# Substitutions in a minibinder against a gammaproteobacterial sulfurtransferase

The target is a sulfurtransferase from Gammaproteobacteria, or possibly one domain of it: METATIEDVVFDEYGFLANPGAWDRELAESIAGDLGIERLTEDHWRLIDYVREHWQRCRAIHPAQQICRHFGLDKKCVWRLFVGPLELWKVAGLPYPGTEAYTYMENEDPLSPPFPHALTGFTGSSPPGSPGHGRST

The starting design is a 70-residue minibinder: PRRERLIIEANPDKNEEVVRAISRRAKLSSANRTLLRYAFRKAARRRQRVVIDITYADGGGPPELKIRLQ

Structure prediction before any mutation:
Amino acid sequence: METATIEDVVFDEYGFLANPGAWDRELAESIAGDLGIERLTEDHWRLIDYVREHWQRCRAIHPAQQICRHFGLDKKCVWRLFVGPLELWKVAGLPYPGTEAYTYMENEDPLSPPFPHALTGFTGSSPPGSPGHGRST
Amino acid sequence: PRRERLIIEANPDKNEEVVRAISRRAKLSSANRTLLRYAFRKAARRRQRVVIDITYADGGGPPELKIRLQ
């Protein structure tokens, strides 16, 4: 495993923070900068804090469109604010989520029809059968 | 193993240029680059220097970094 540390900050080989307790907002800003996100706005922090709290409580991922709906934002908000769900996860300083969750987040698609493609064959966090996105704001 | 030490005064106007230059020259992984950027941001706020110990891998992989602020 390659490591580079300042104090206790350790990233794994996939670029996820191995020790979530070492995370702080300065580290989040550094991770975001490396991913091309120049500034973390209030909307960014709301999503980061939500994902971190959800992980701490449930040890599970949360589908990106559901996160956006929770905050009354457009369904593409995670892709607009963070490039994508994996990037949000990394900025939030959460550890490698396992192969199934990683693959799910990697394949999430903001332009999906009523069934997001990434939910097909994945058991868990979102119900199937959502209508199309004819009700965007 | 081959080792190199860099001691660099943090300057907020030049931090990104320095991080990029070190990353290219030492062929840092994405994780190493992120950590280096974090260190320079912290050092600039605290008026500290960044001490970087680079240990190059014999097998040709990315190097190992140890970073301290002083």
């Amino acid at each position: 495993m390659e490591t580079a540390t300042i104090e206790d900050v350790v990233f794994d080989e996939y670029g996820f923070l191995a020790n979530p307790g070492a995370w702080d907002r300065e580290l989040a800003e550094s991770i975001a900068g490396d991913l091309g996100i120049e500034r973390l706005t209030e909307d960014h922090w709301r999503l980061i804090d939500y994902v971190r709290e959800h992980w701490q409580r449930c040890r599970a991922i949360h589908p990106a469109q559901q996160i956006c709906r929770h905050f009354g934002l457009d369904k593409k908000c995670v892709w607009r604010l963070f490039v994508g769900p994996l990037e949000l996860w990394k900025v939030a300083g959460l550890p490698y989520p396992g192969t199934e969750a990683y693959t799910y987040m990697e394949n999430e698609d903001p332009l999906s029809p009523p069934f997001p493609h990434a939910l097909t064959g994945f058991t868990g966090s979102s119900p199937p059968g959502s209508p199309g996105h004819g009700r965007s704001t | 193993p081959r080792r190199e030490r860099l001691i660099i005064e943090a300057n907020p106007d030049k931090n990104e240029e320095v991080v990029r230059a070190i990353s290219r020259r030492a062929k840092l992984s994405s994780a190493n680059r992120t950590l280096l950027r974090y260190a320079f941001r912290k050092a600039a706020r605290r008026r500290q220097r960044v001490v970087i110990d680079i240990t190059y891998a014999d097998g040709g992989g990315p190097p190992e970094l140890k970073i301290r602020l002083q």

The site combines a hydrophobic patch, formed by the target's Ile6, Val9, Phe11, Leu27 and Ile31, with polar neighbors including Asp24, Glu26, Ser30 and Asp34. The binder lays its second helix across this surface, with some help from its third strand.

All structures and binding effects here are computed estimates that await experimental confirmation. Each round makes one substitution in the parent, meaning the best design so far.

## Round 1: Ser29 to Tyr

Against the target, the Ser29 to Tyr variant is predicted to perform on par with the parent. The binder's Ser29 lies in the loop just before the second helix and has no stable contact with the target. The tyrosine variant cannot be placed with confidence, so what the ring does is unknown. The parent is kept.

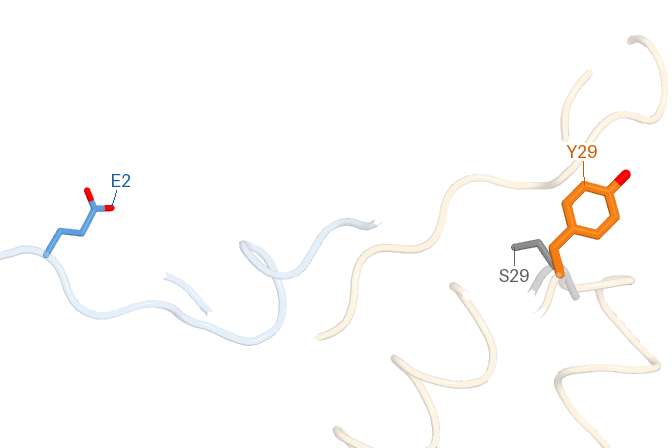
Ser29 to Tyr is shown with the target's Glu2, with the old side chain in gray, the new one in orange and target residues in blue. The close-ups each come from a single predicted structure, whose polar contacts are dashed; the discussion ignores those that don't recur across predictions.

## Round 2: Tyr38 to Ile

Tyr38 to Ile seems to diminish predicted affinity. From the binder's second helix, Tyr38 rests against the target's Ile6, Val9, Asp24, Glu26 and Leu27. It also forms a hydrogen bond with Asp24 and a backbone hydrogen bond with the target's Ser30.

The variant has no reliable pose, but isoleucine is shorter and lacks a hydroxyl, so it probably cannot serve both the hydrophobic patch and its polar edge. Tyrosine stays.

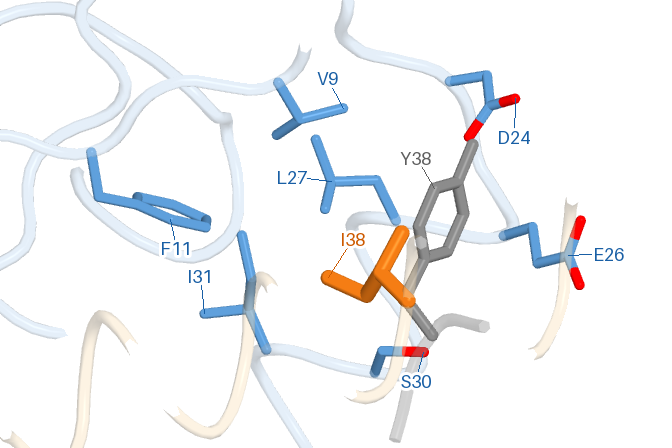
Tyr38 to Ile is shown with target residues including Val9, Asp24, Glu26 and Leu27.

## Round 3: Thr34 to Ile

With Thr34 changed to Ile, computed affinity for the target rises sharply. The binder's Thr34, one helical turn before Tyr38, touches the target's Phe11, Ser30 and Ile31, and hydrogen-bonds to Ser30 and Asp34. Isoleucine gives up both bonds but lies against all four residues. Nearby, the binder's Arg33 settles against the target's Asp34, while its Leu35 loses touch with Ile6.

Isoleucine keeps threonine's branched shape and replaces the hydroxyl with hydrocarbon. Covering Phe11 and Ile31 with a nonpolar group is apparently worth more than the hydrogen bonds, which must compete with water. This variant becomes the parent.

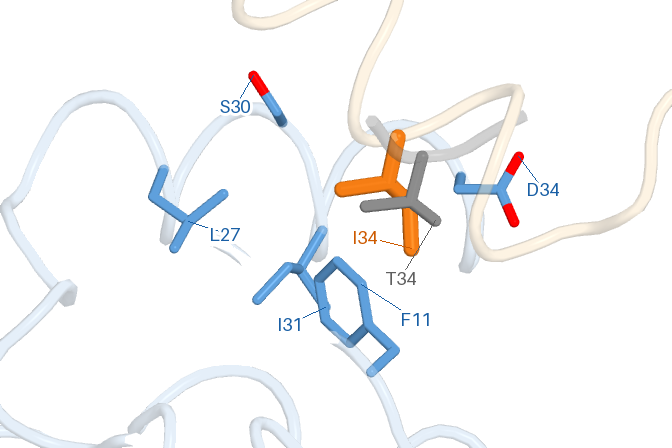
Thr34 to Ile is shown with the target's Phe11, Leu27, Ser30, Ile31 and Asp34.

## Round 4: Arg33 to Asn

The Arg33 to Asn variant is expected to bind about as well as the parent. In the binder's second helix, Arg33 leans on the target's Asp34 and forms a salt bridge with it, whereas asparagine only grazes it. The binder's Arg37 also loses its bridge to Asp34, but gains contact with the target's Gly33, and its Arg41 gains a hydrogen bond to the target's Ser30.

Those gains may offset the losses, though that is uncertain. The parent keeps arginine.

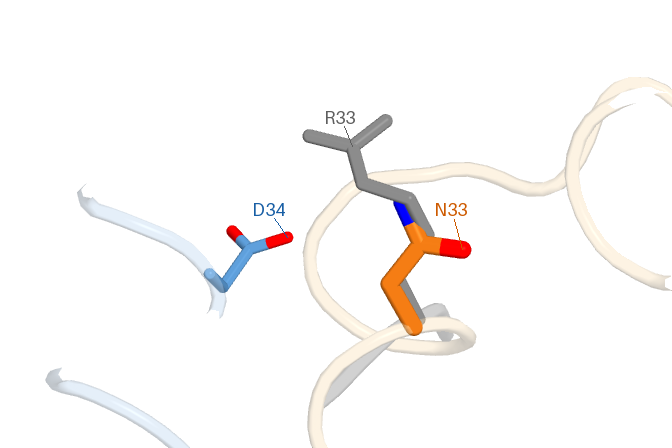
Arg33 to Asn is shown with the target's Asp34.

## Round 5: Tyr38 to His

Tyr38 to His appears to cut modelled affinity severely. Histidine still touches the target's Ile6, Glu26 and Leu27 and hydrogen-bonds to its Ser30, but reaches neither Val9 nor Asp24. The binder's Lys42 loses salt bridges to the target's Asp24 and Glu26, while its Arg37 and Arg41 pick up some packing.

The smaller, more polar ring probably leaves part of tyrosine's space unfilled. The substitution is dropped.

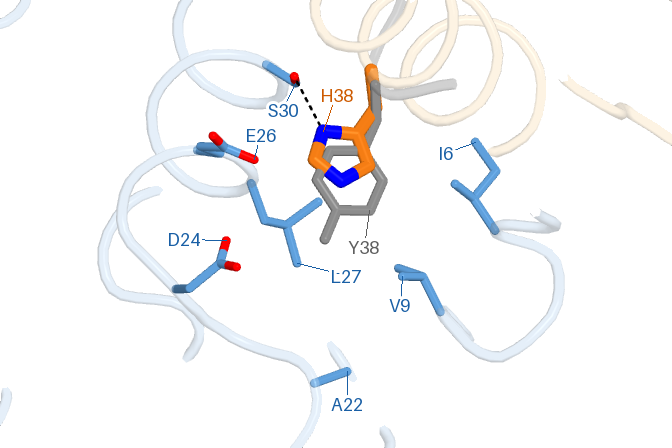
Tyr38 to His is shown with target residues including Ile6, Val9, Asp24, Leu27 and Ser30.

## Round 6: Ile34 to Phe

When Ile34 becomes Phe, affinity is predicted to fall steeply. The ring keeps isoleucine's target partners and adds Leu27, but the binder shifts. Its Ser30 and Arg33 lose a hydrogen bond and packing, respectively, with the target's Asp34, and its Ala31 leaves Phe11. New contacts from the binder's Leu35, Arg41 and Arg45 do not make up for this.

The likely cause is size: the ring seems to fit only by displacing the helix. Isoleucine stays.

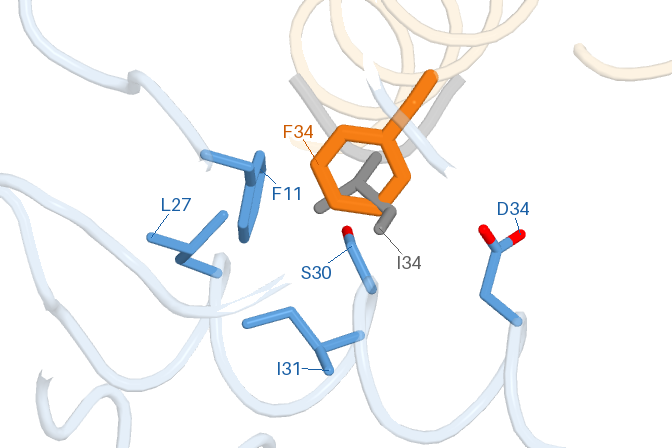
Ile34 to Phe is shown with the target's Phe11, Leu27, Ser30, Ile31 and Asp34.

## Round 7: Arg33 to Tyr

Against the target, the Arg33 to Tyr variant is predicted to perform far worse than the parent. Tyrosine lies against the target's Asp34 but cannot form a salt bridge, and the binder's Arg37 loses its bridge too.

Asparagine lost the same bridges at no clear cost, so charge alone is not the explanation. A bulky ring may suit this polar spot poorly, and no new contacts compensate. The parent is unchanged.

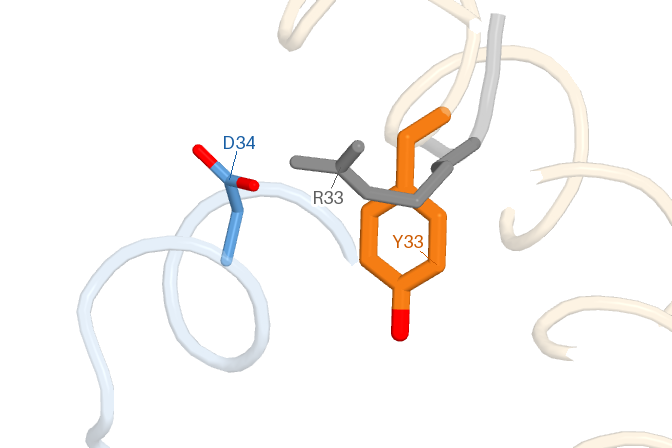
Arg33 to Tyr is shown with the target's Asp34.

## Round 8: Tyr38 to Glu

Tyr38 to Glu seems to weaken predicted binding greatly. The variant yields no trustworthy pose to compare with tyrosine's broad contacts. Chemically, it removes a ring from the hydrophobic patch and would put a negative charge near the target's Asp24 and Glu26, both plausible penalties. It is not carried forward.

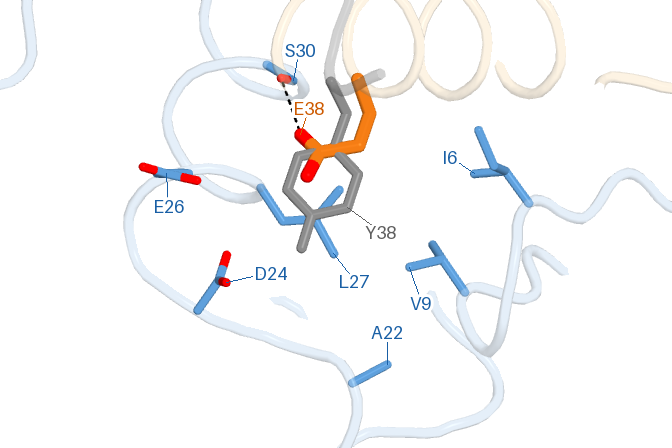
Tyr38 to Glu is shown with target residues including Ile6, Val9, Asp24, Glu26 and Leu27.

## Round 9: Ile34 to Asp

With Ile34 changed to Asp, expected affinity drops heavily. Where this variant sits is uncertain. In isoleucine's place, a carboxylate would have to shed water against the target's Phe11 and Ile31 while facing the like charge of the target's Asp34. That would fit a preference for a medium-sized nonpolar group here, and isoleucine is retained.

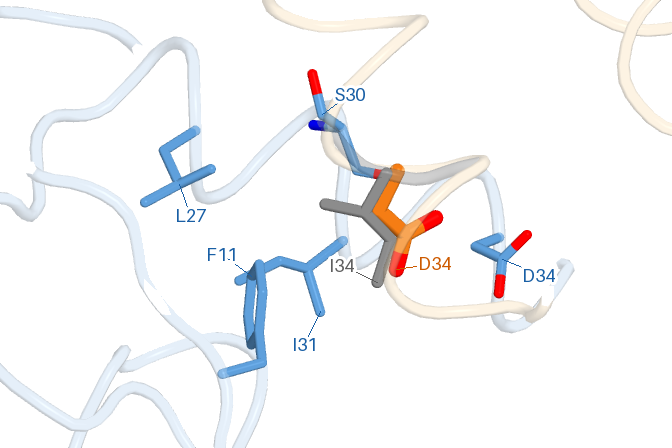
Ile34 to Asp, laid onto the parent's pose, is shown with the target's Phe11, Leu27, Ser30, Ile31 and Asp34.

## Round 10: Leu35 to Phe

The Leu35 to Phe variant is computed to bind less well than the parent. On the binder's second helix, Leu35 meets the target's Val9 and Phe11, while phenylalanine meets Ile6 and Val9. The binder's Tyr38 loses contact with Ile6, and its Arg37 gains packing against the target's Asp34.

The ring appears to abandon Phe11 and take over a partner that Tyr38 already covered. Leucine stays.

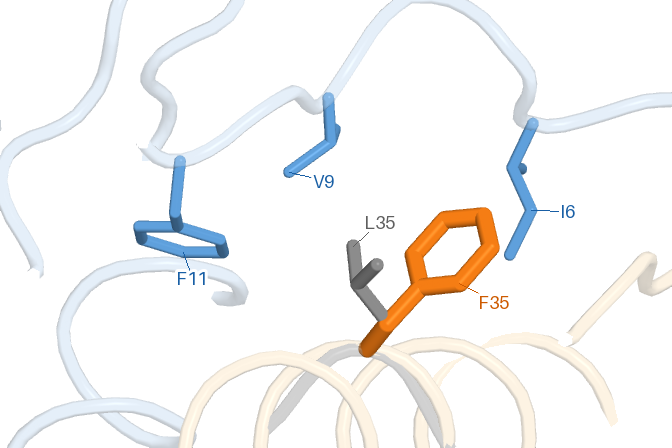
Leu35 to Phe is shown with the target's Ile6, Val9 and Phe11.

## Round 11: Tyr38 to Trp

Tyr38 to Trp appears to diminish modelled affinity greatly. Yet tryptophan reproduces tyrosine's contacts, including the hydrogen bonds to the target's Asp24 and Ser30. The only loss is the packing of the binder's Arg33 against the target's Asp34.

The contacts do not explain so large a drop. The bigger ring may fit less comfortably, since having the same partners does not guarantee the same geometry. Tyrosine is kept.

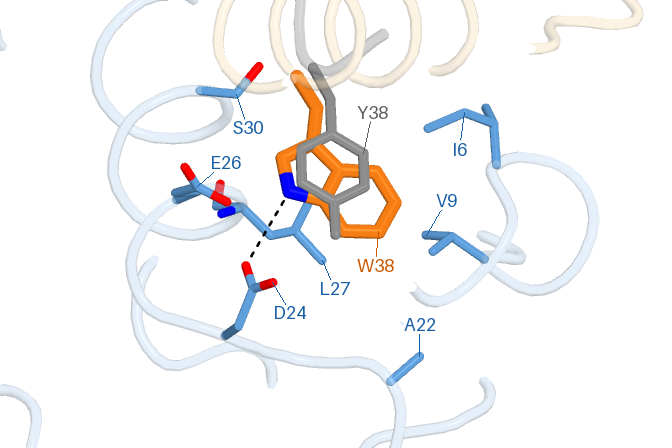
Tyr38 to Trp is shown with target residues including Ile6, Val9, Asp24, Leu27 and Ser30.

## Round 12: Ala31 to Pro

When Ala31 becomes Pro, affinity for the target is predicted to increase. Both residues rest on the target's Phe11, and the only new contact is between the binder's Arg37 and the target's Gly33.

Proline disrupts the middle of a helix but is often welcome in the first turn, where this position lies. It may steady the start of the second helix or fit Phe11 more snugly, though the contacts cannot settle this. The variant, carrying Pro31 and Ile34, becomes the parent.

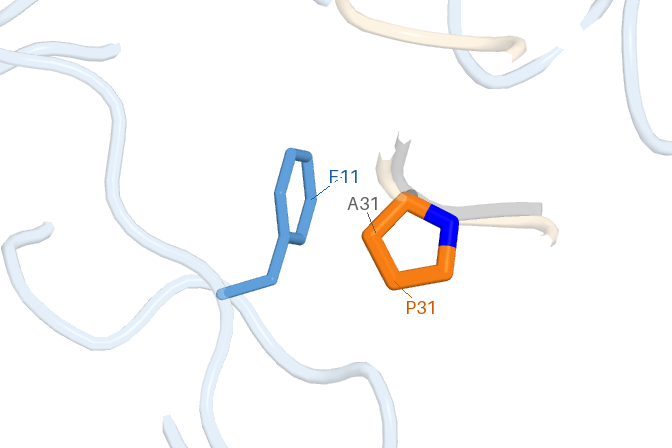
Ala31 to Pro is shown with the target's Phe11.

## Round 13: Arg33 to Phe

Against the target, the Arg33 to Phe variant is expected to perform much worse than the parent. Arginine's packing and salt bridge with the target's Asp34 give way to a glancing contact. As with tyrosine, a large ring probably offers little to a carboxylate, and nothing is gained elsewhere. Arginine stays.

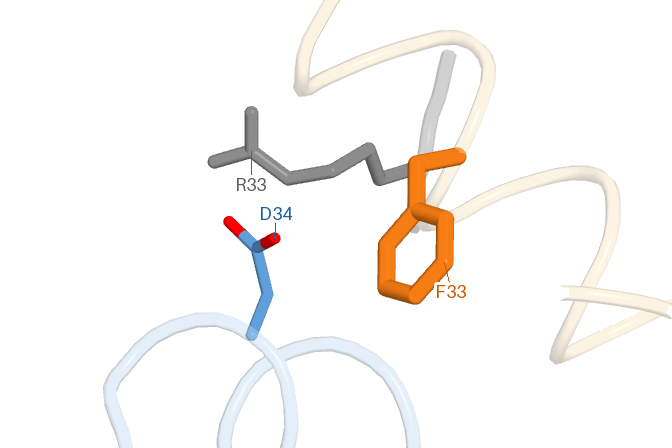
Arg33 to Phe is shown with the target's Asp34.

## Round 14: Tyr38 to Glu, with Pro31 present

In this parent, Tyr38 to Glu seems to lower predicted affinity drastically. This time the variant can be placed. Glutamate hydrogen-bonds to the target's Ser30, but loses tyrosine's packing and sits close to the negative Asp24 and Glu26. The binder's Arg37 and Arg41 lose their salt bridges to the target's Asp34 and Glu29, although Arg41 gains a hydrogen bond to the target's Ser30.

This supports the repulsion suspected in round 8. The substitution is discarded.

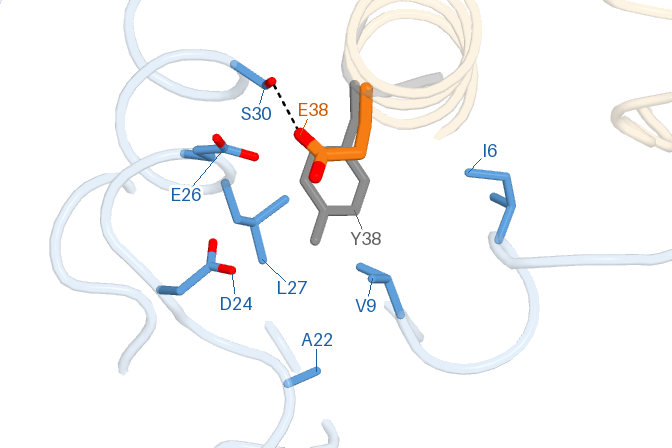
Tyr38 to Glu is shown with target residues including Asp24, Glu26 and Ser30.

## Round 15: Arg37 to Lys

With Arg37 changed to Lys, computed affinity falls sharply. From the binder's second helix, Arg37 lies along the target's Ser30 and Gly33 and forms a salt bridge with Asp34. Lysine keeps only the Ser30 contact.

The charge is unchanged, so reach and shape probably matter: arginine's flat guanidinium group can lie on a helix surface while engaging a carboxylate. The parent stands.

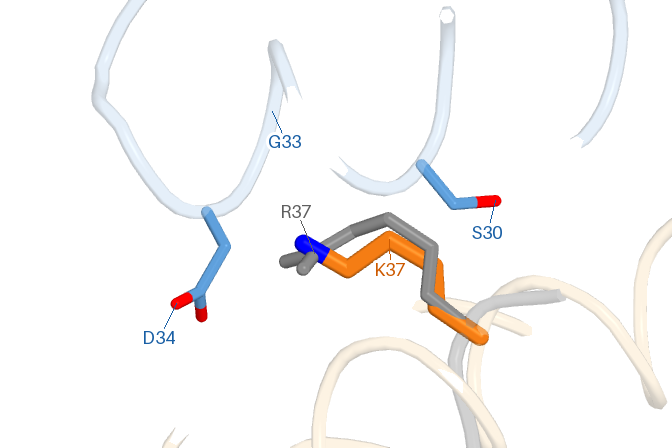
Arg37 to Lys is shown with the target's Ser30, Gly33 and Asp34.

## Round 16: Arg33 to Gln

The Arg33 to Gln variant is predicted to bind far more weakly than the parent. Glutamine forms no salt bridge and only brushes the target's Asp34, while the binder's Arg45 gains packing against the target's Glu26.

The similar asparagine was tolerated, though in the earlier parent and with different gains nearby. The contacts do not clearly account for the gap. Arginine remains.

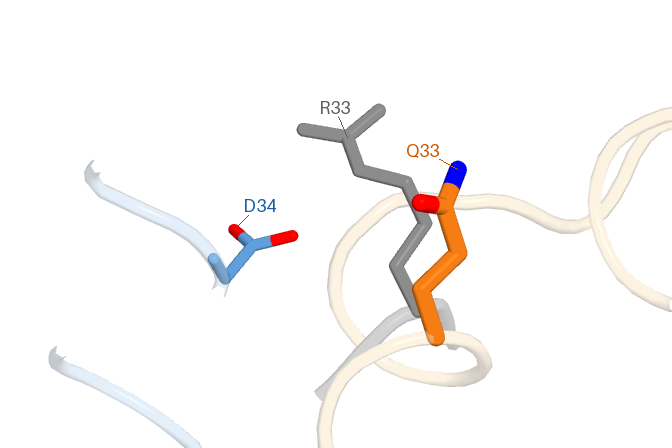
Arg33 to Gln is shown with the target's Asp34.

## Round 17: Arg33 to Leu

Arg33 to Leu appears to reduce modelled affinity by a wide margin. Leucine has no lasting contact with the target, and the binder's Arg37 loses both Gly33 and its bridge to the target's Asp34. The binder's Ile34 gains a backbone hydrogen bond with the target's Ser30, and its Arg45 packs against Glu26, but these do not compensate.

A nonpolar side chain probably finds no suitable partner here. The parent is retained.

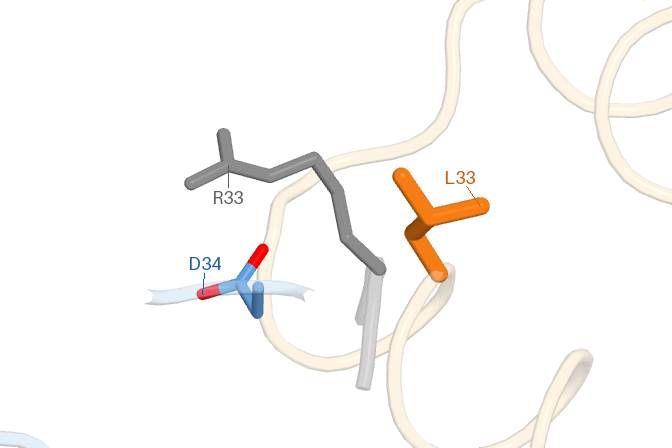
Arg33 to Leu is shown with the target's Asp34.

## The final design

The best design overall carries Thr34 to Ile and Ala31 to Pro. It is predicted to bind far better than the starting design, and its interface is modelled with confidence.

Its sequence is: PRRERLIIEANPDKNEEVVRAISRRAKLSSPNRILLRYAFRKAARRRQRVVIDITYADGGGPPELKIRLQ

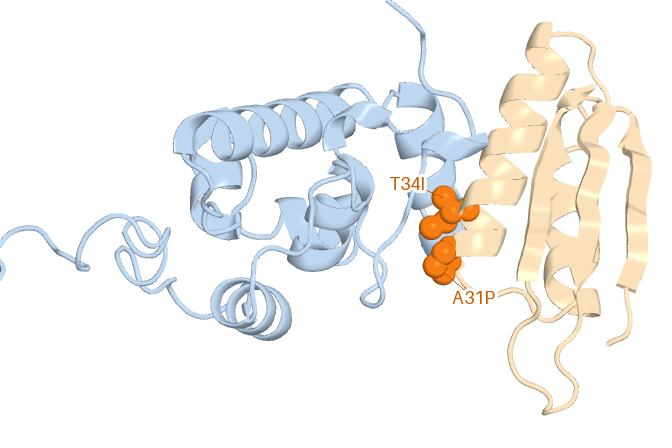
The whole final complex is shown with the target in pale blue, the binder in pale orange and the side chains that differ from the start as orange spheres.

## What this target wants from a binder

The predictions favor a helix whose nonpolar residues closely fit the patch around the target's Phe11. Binder position 34 does best with isoleucine, ahead of the more polar threonine, the larger phenylalanine and the charged aspartate. Leucine is preferred to phenylalanine at 35, and proline to alanine at 31. At 38, tyrosine spans the hydrophobic patch and the target's Asp24, and every replacement tried is predicted to bind less well.

Around this core, the predictions favor arginines facing the target's Asp34. At binder position 37, lysine is a poor stand-in. At 33, only asparagine matches arginine, and only the earlier parent was tested with it. The binder's Arg41 pairs with the target's Glu29, and its Lys42 and Arg45 with Glu26, though these positions were never varied.

The computed outcomes argue against acidic residues at binder positions 34 and 38, larger rings at 34, 35 and 38, and hydrophobic side chains or glutamine at 33.